# Side-chain edits to a nanobody modelled on RsfS

The starting design was a nanobody modelled with all three CDRs and part of its framework against the bacterial ribosomal silencing factor RsfS. All structures and outcomes described here were computed, not measured.

Target sequence: MNDTKVLIEKIKEGIQEKKGKNIIIADLTNIEDTICKYFVICQGNSPSQVGAIVDSIKEFTRKGADSKPFAVDGLRNAEWVAMDYADVLVHVFLPETRAFYNLEHLWADAKLIQIPDLD

Starting binder sequence: QLQLVESGGGLVQPGGSLRLSCEASGFTFSGRFMYWYRQAPGKQRELVAFISTSGITAYADSVKGRFTISRDNAKNTVYLQMNSLRPEDTAIYYCAKLGDDDDPYSVYWGKGTPVTVSS

The predicted pose of the binder on its target:
Amino acid sequence: MNDTKVLIEKIKEGIQEKKGKNIIIADLTNIEDTICKYFVICQGNSPSQVGAIVDSIKEFTRKGADSKPFAVDGLRNAEWVAMDYADVLVHVFLPETRAFYNLEHLWADAKLIQIPDLD
Amino acid sequence: QLQLVESGGGLVQPGGSLRLSCEASGFTFSGRFMYWYRQAPGKQRELVAFISTSGITAYADSVKGRFTISRDNAKNTVYLQMNSLRPEDTAIYYCAKLGDDDDPYSVYWGKGTPVTVSS
């Protein structure tokens, strides 16, 4: 498992630890002359849970992948948070914000991996 | 005061090119994801492209290969180079960022710059 795949696994685990839902991993590595890219999308049901998910991702990636984000954008409102790990971008949304801004349409050419929710 | 000001729109023939600019002020530009959306008359705004803080880009399928987003952090400016323009690219183009300190909304929008592609 390369370093990026380890990072993605720790992001997934961080999301699951705080009960993040509807996790999608978009694999864009088959798309043209781009650096290996992955987008991870999930949702939390409240701004508090979105914030908790973001904090959990930071902890799991630091401990398990020796990584910290270059930036975390949008955390103050916690309706749509974007985390920049360079070749992996993470987006954590409230459900209505996710539907309205519809980032998922950007990856029609990507391999999409739906991660089942934990109950 | 927070501002996003788009420019560079206009009337262009099919197959032509335009370069849009969005000048930002009132926030730390280099720490923010920047987005281009567009809205045709009677339609919902749709995401065209975004660029992360580390320079990772993503594009809607409808513009991939024709449009290029870039940023110049020294000039607090994000660009959209639009090549091989088609009539269906006709829209008002908005630059956007995620809301933070002084913005009560999840996304802050510029005023928009109109682009018309017709014979």
């Amino acid at each position: 498992m390369n370093d990026t795949k380890v990072l993605i696994e720790k992001i997934k685990e961080g999301i699951q630890e705080k009960k993040g839902k509807n996790i999608i991993i978009a694999d864009l590595t088959n798309i043209e002359d781009t650096i290996c890219k992955y987008f991870v999308i999930c949702q939390g049901n409240s701004p508090s849970q979105v914030g908790a998910i973001v904090d959990s991702i930071k902890e799991f990636t630091r401990k398990g992948a020796d990584s910290k984000p270059f930036a975390v954008d949008g955390l103050r409102n916690a309706e749509w948070v974007a985390m920049d790990y360079a070749d992996v971008l993470v987006h954590v949304f409230l459900p209505e914000t996710r539907a309205f801004y519809n980032l998922e349409h950007l990856w029609a050419d990507a391999k999409l991996i739906q991660i089942p929710d934990l109950d | 005061q927070l501002q996003l000001v788009e420019s560079g729109g206009g009337l262009v023939q099919p197959g032509g090119s335009l370069r849009l600019s969005c000048e930002a002020s009132g926030f730390t530009f280099s720490g923010r994801f920047m987005y281009w959306y567009r809205q045709a008359p009677g339609k919902q705004r749709e995401l065209v492209a975004f660029i992360s803080t580390s320079g990772i880009t993503a594009y809607a399928d409808s513009v991939k290969g024709r449009f290029t987003i870039s940023r110049d952090n020294a000039k607090n400016t994000v660009y959209l180079q639009m090549n091989s323009l088609r009539p269906e690219d006709t829209a008002i183009y908005y630059c956007a960022k995620l809301g933070d300190d002084d913005d009560p909304y999840s996304v802050y929008w510029g005023k928009g710059t109109p682009v018309t592609v017709s014979s």

Numbering runs sequentially along each chain, without an antibody scheme. The binder's CDR1 and CDR2 lay across the target's strands, with Arg32 and Phe33 at target Asp73, and Ser52, Thr53 and Ser54 around target Asp84. CDR3 reached the loop carrying target Arg76 and Asn77, while framework Tyr37, Leu47 and Trp109 met a helical patch formed by target Tyr101, Leu103 and Leu106.

1. The first candidate carried Gly31Leu, and it was predicted to bind more loosely than the start. The CDR1 glycine had only grazed target Asp73, and the leucine variant could not be placed reliably. The loop may need glycine's small size or flexibility, but the contacts did not settle this.

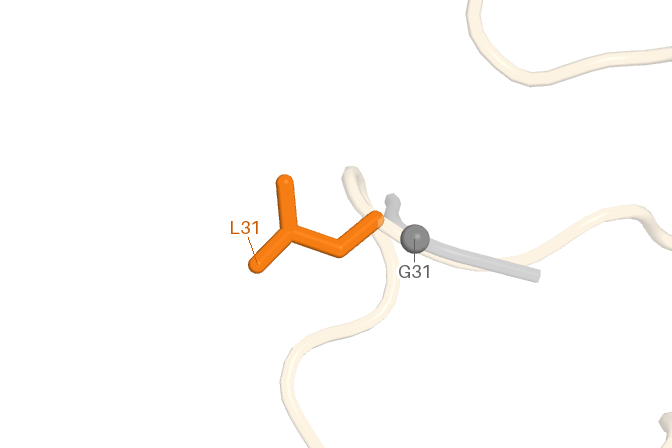
Gly31Leu, with no target residue near enough to draw; close-ups show the old side chain in gray, the new in orange and target residues in blue. These views use one predicted model apiece and draw its polar contacts as dashes; some don't hold up in repeat predictions, and the text doesn't count them.

2. The Arg32Leu candidate looked like a step backward in the prediction. Arginine had rested against target Asp73 and formed a salt bridge with it, which leucine cannot do. No dependable pose emerged, so the lost charge pair is only the likely cause.

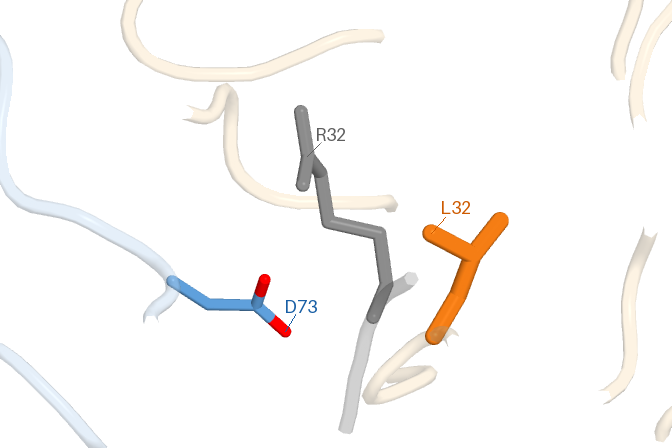
Arg32Leu beside target Asp73.

3. With Ser52Asn, the nanobody was expected to bind worse. The serine had hydrogen-bonded to target Asp84 while sitting against target Leu89. Asparagine can also donate a hydrogen bond, but it may be too long for this spot; the modelled complex was too uncertain to tell.

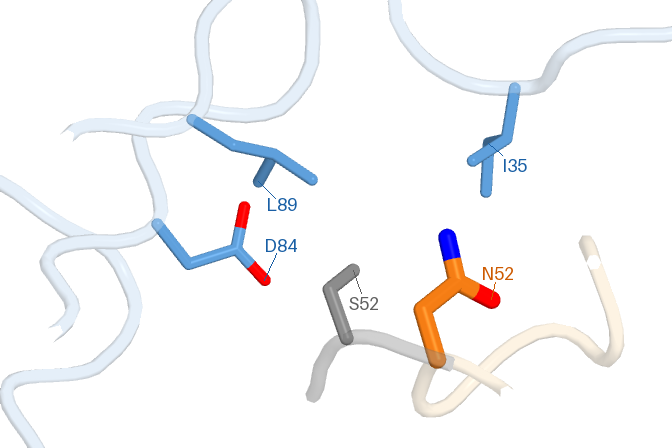
Ser52Asn with target Ile35, Asp84 and Leu89.

4. Following Asp101Gln, predicted binding was weaker, and the start remained the current lead. The binder's aspartate had formed a salt bridge with target Arg76. Glutamine removed the charge and lengthened the side chain, and without a trustworthy pose these effects could not be separated.

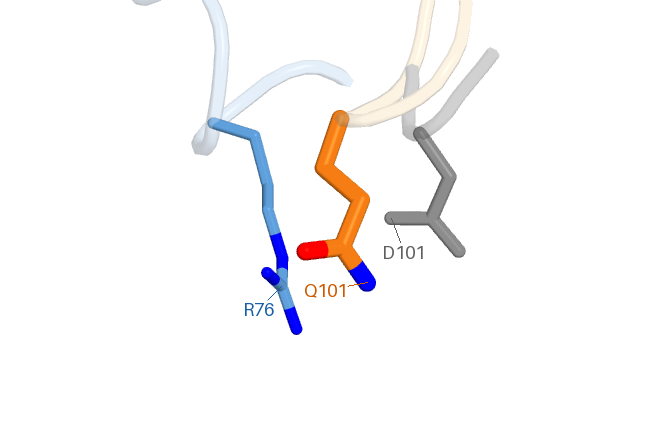
Asp101Gln beside target Arg76.

5. Owing to Ser106Pro, the modelled complex strengthened, and this candidate became the current lead. Serine had leaned only on target Glu79, whereas proline also reached target Thr97 and Tyr101. Binder Phe50 gained a contact with target Leu103 as well. The ring probably supplied a compact nonpolar surface against the helix while stiffening CDR3.

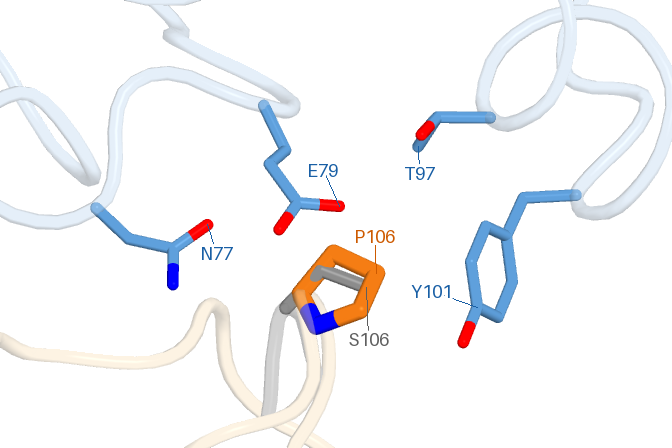
Ser106Pro with target Asn77, Glu79, Thr97 and Tyr101.

6. The next candidate carried Thr53Val/Ser54Thr, and it was predicted to bind more tightly than the current lead, so both edits were kept. Val53 gave up a side-chain hydrogen bond to target Asp84 but retained the backbone one and stayed against target Ala71. Thr54 preserved both of serine's bonds to that aspartate and added packing against it and target Phe70. Better nonpolar contact around the aspartate may explain the gain, though neither edit was tested alone.

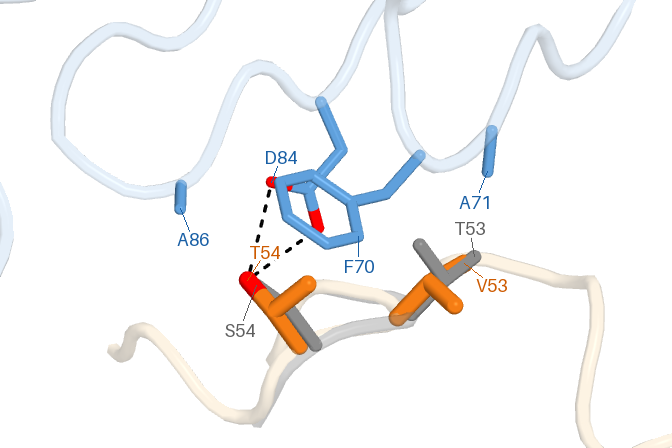
Thr53Val/Ser54Thr with target Phe70, Ala71, Asp84 and Ala86.

7. Ile56Lys looked like a wash in the prediction and was not carried forward. Isoleucine had touched target Ile35, Cys36, Ala86 and Leu89, and lysine kept all but the last. Its long aliphatic stem presumably stood in for much of the isoleucine.

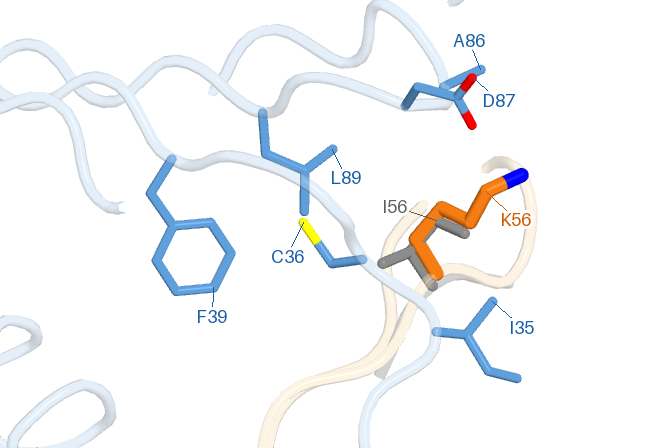
Ile56Lys among target Ile35, Cys36, Phe39, Ala86, Asp87 and Leu89.

8. With Pro106Tyr, the nanobody was expected to bind far worse, so proline stayed. Tyrosine still touched target Glu79 but lost target Thr97 and Tyr101. Binder Tyr37 also lost its hydrogen bond to the backbone of target Tyr101, and binder Phe50 came off target Leu103. The large ring seems to have unsettled the fit along the helical patch.

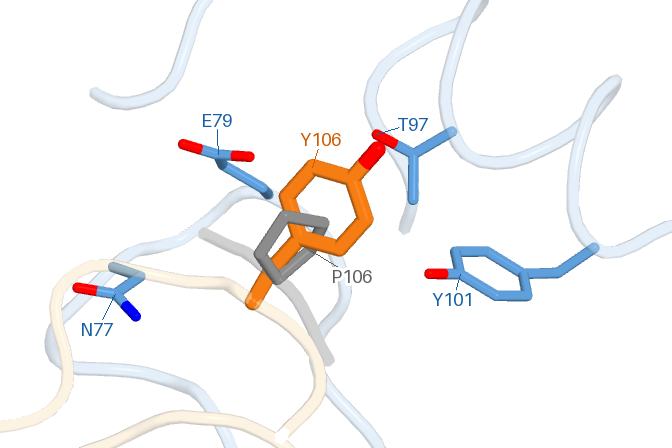
Pro106Tyr with target Asn77, Glu79, Thr97 and Tyr101.

9. Following Asp101Gly, predicted binding was stronger, and this candidate became the current lead. By this stage the aspartate had only been brushing target Arg76. Glycine made a backbone hydrogen bond to target Asn77, and binder Asp103 recovered its own bond to that residue. Since glutamine had fared worse here, albeit in the starting design, backbone freedom is a likelier explanation than removal of the charge.

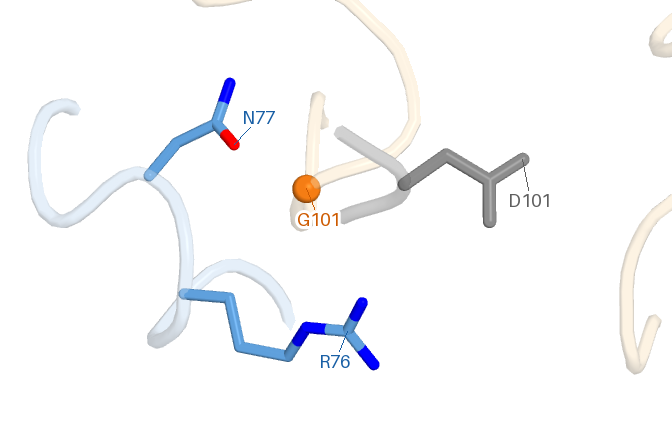
Asp101Gly with target Arg76 and Asn77.

10. After Tyr59Met, the modelled complex held about as well as before, and the edit was not kept. Both side chains made only glancing contact with target Leu106. Binder Phe50 picked up target Trp107, and binder Asp61 bonded to the backbone of target Asp109, without evident benefit.

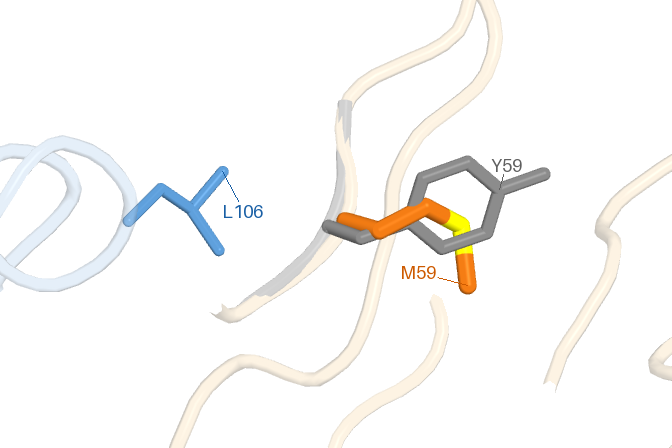
Tyr59Met beside target Leu106.

11. Val107Pro came next, and the result was a far looser predicted binder than the current lead. Valine had nestled against target Trp80 and Tyr101, while proline made no lasting contact. The binder also lost the hydrogen bonds from Tyr37 and Asp103, and its Pro106 left target Thr97. A second consecutive proline probably distorted the end of CDR3.

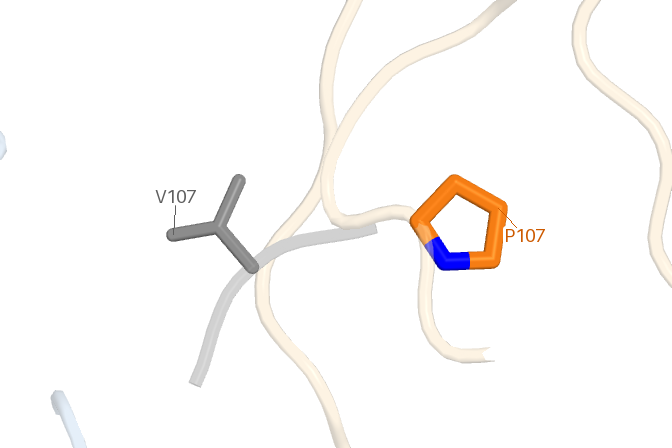
Val107Pro, with the old binder laid onto the new pose and no target residue near enough to draw.

12. The Phe33Leu candidate looked like a step backward in the model. Leucine kept the backbone hydrogen bond to target Asp73 and the packing against it and target Ala82, but no longer reached target Asp84 or Leu89. Binder Tyr37 lost its hydrogen bond too. Spanning these strands appears to take the breadth of the aromatic ring.

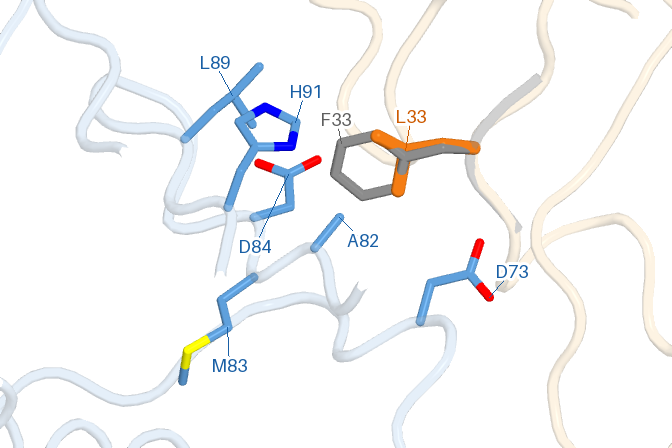
Phe33Leu with target Asp73, Ala82, Met83, Asp84, Leu89 and His91.

13. With Arg32Tyr, the nanobody was expected to bind far worse. Tyrosine still lay against target Asp73, but the salt bridge was gone, as was the bond from binder Asp103 to target Asn77. Together with the leucine result, this suggested that packing cannot replace the positive charge here.

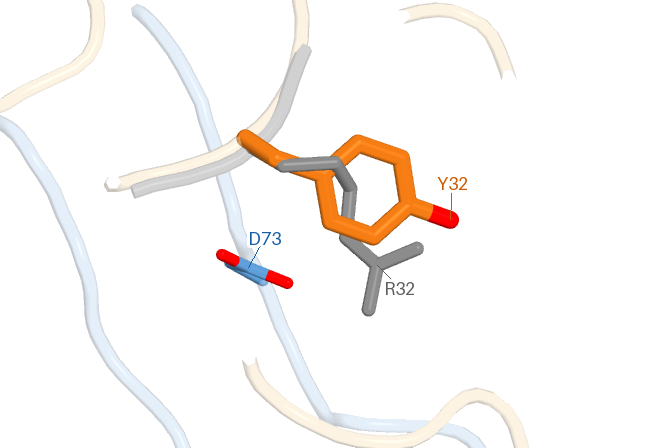
Arg32Tyr beside target Asp73.

14. Following Val53Ile/Tyr59Met, predicted binding was weaker. Ile53 kept valine's contacts with target Ala71 and Asp84, and Met59 again only skimmed target Leu106. Binder Tyr37 and Asp61 even gained packing against target Tyr101 and Ala108, respectively. Because Tyr59Met alone had made little difference, suspicion falls on the bulkier isoleucine, although the contacts did not explain the loss.

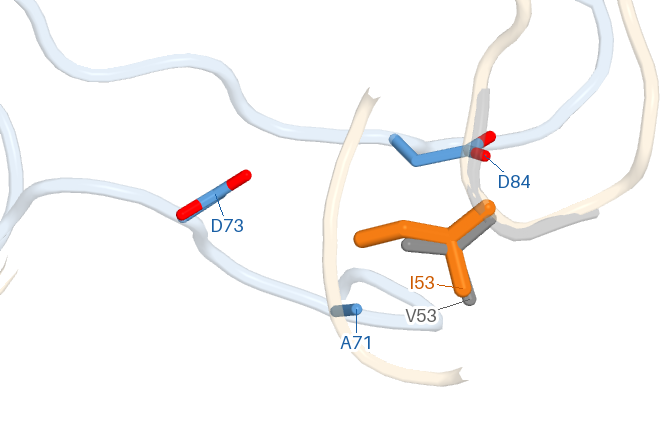
Val53Ile with target Ala71, Asp73 and Asp84.

15. Owing to Asp102Ser, the modelled complex weakened. The aspartate had scarcely reached target Asn77, and serine found no stable partner. Binder Tyr37 gained packing against target Tyr101, but binder Asp103 lost its backbone bond to target Asn77. The aspartate may therefore help indirectly, by shaping CDR3.

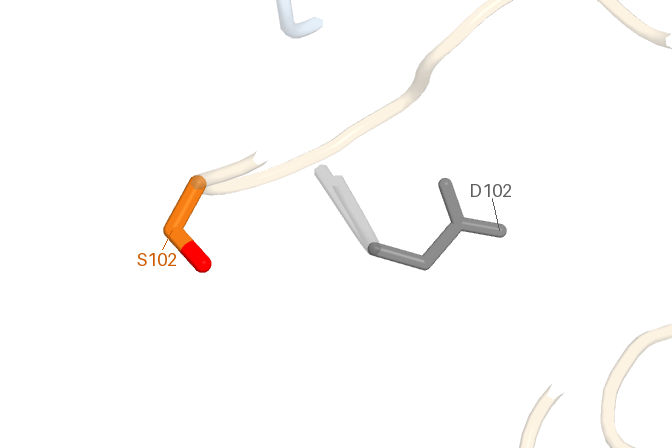
Asp102Ser, with the old binder laid onto the new pose and no target residue near enough to draw.

16. The Gly99Lys candidate was predicted to be a far looser binder than the current lead. Like glycine, lysine hardly touched target Gly74 and Asn77, but contacts shifted elsewhere. Binder Asp100 gained a salt bridge to target Arg76, and binder Tyr37 traded its hydrogen bond to target Tyr101 for packing. Binder Phe50 and Pro106 lost target Leu103 and Glu79, respectively. Making room for a long side chain probably rearranged the loop.

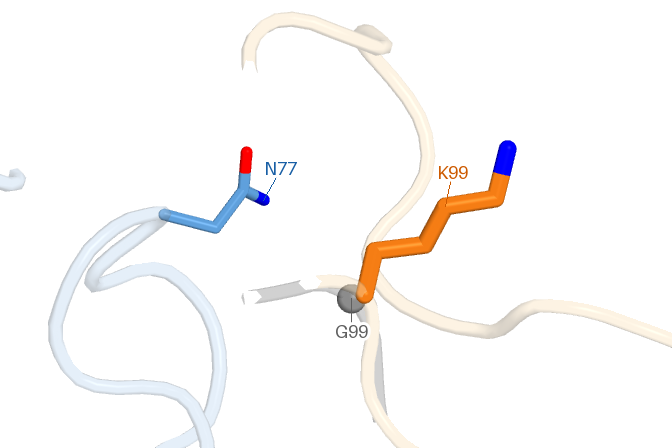
Gly99Lys beside target Asn77.

17. Ser52Arg/Leu98His looked like a large step backward in the prediction. Ser52 had bonded to target Asp84 beside target Leu89, and Leu98 had rested on target Asp73 and Trp80. Arginine may have crowded the first site, or histidine may have been too polar for the second. With no reliable pose and neither edit tested alone, the blame could not be assigned.

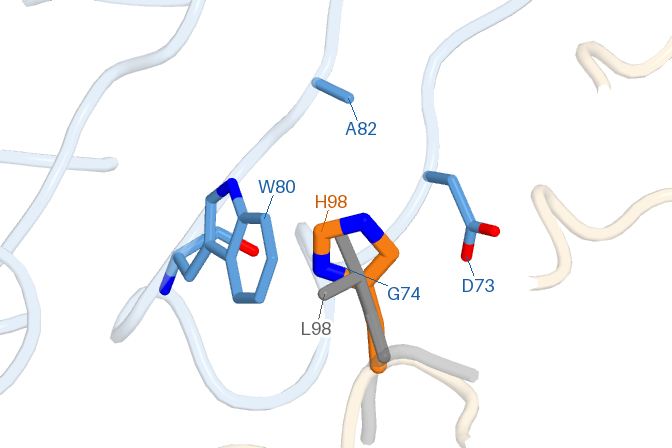
Leu98His with target Asp73, Gly74, Trp80 and Ala82.

The best design overall was candidate 9, carrying Thr53Val/Ser54Thr/Asp101Gly/Ser106Pro. It was predicted to bind far better than the start, and its interface was modelled with moderate confidence.

Final binder sequence: QLQLVESGGGLVQPGGSLRLSCEASGFTFSGRFMYWYRQAPGKQRELVAFISVTGITAYADSVKGRFTISRDNAKNTVYLQMNSLRPEDTAIYYCAKLGDGDDPYPVYWGKGTPVTVSS

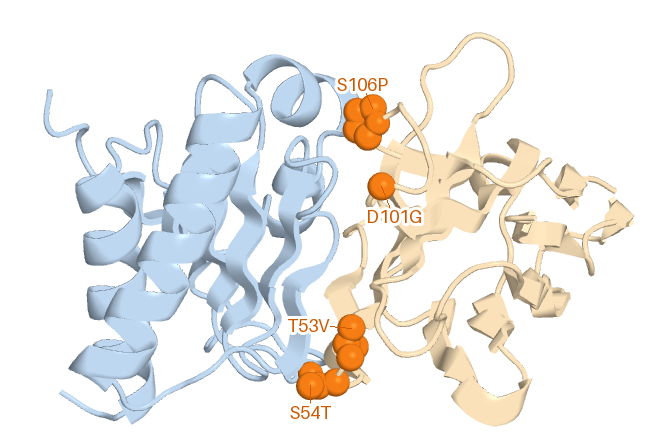
The final complex, with the target in pale blue, the binder in pale orange and the side chains that differ from the start as orange spheres.

On the target's strands, the predictions favor a binder with Arg32 to pair with target Asp73, and an aromatic Phe33 to reach across to target Leu89. Around target Asp84 they favor a small hydroxyl residue at binder position 52, followed by the compact, branched pair Val53 and Thr54. Toward target Trp80 and the helical patch, they favor modest nonpolar side chains, Pro106 and Val107, with binder Tyr37 still bonded to the backbone of target Tyr101. Near target Asn77, they favor glycines at binder positions 99 and 101 and a retained Asp102, probably so that the CDR3 backbone can make the hydrogen bonds.

Binder positions 56 and 59 tolerated the substitutions tried. The changes to avoid, by these predictions, are removing the charge at 32, shrinking 33, placing proline at 107, and adding bulk at 31, 52, 99, 106 or, less certainly, 53.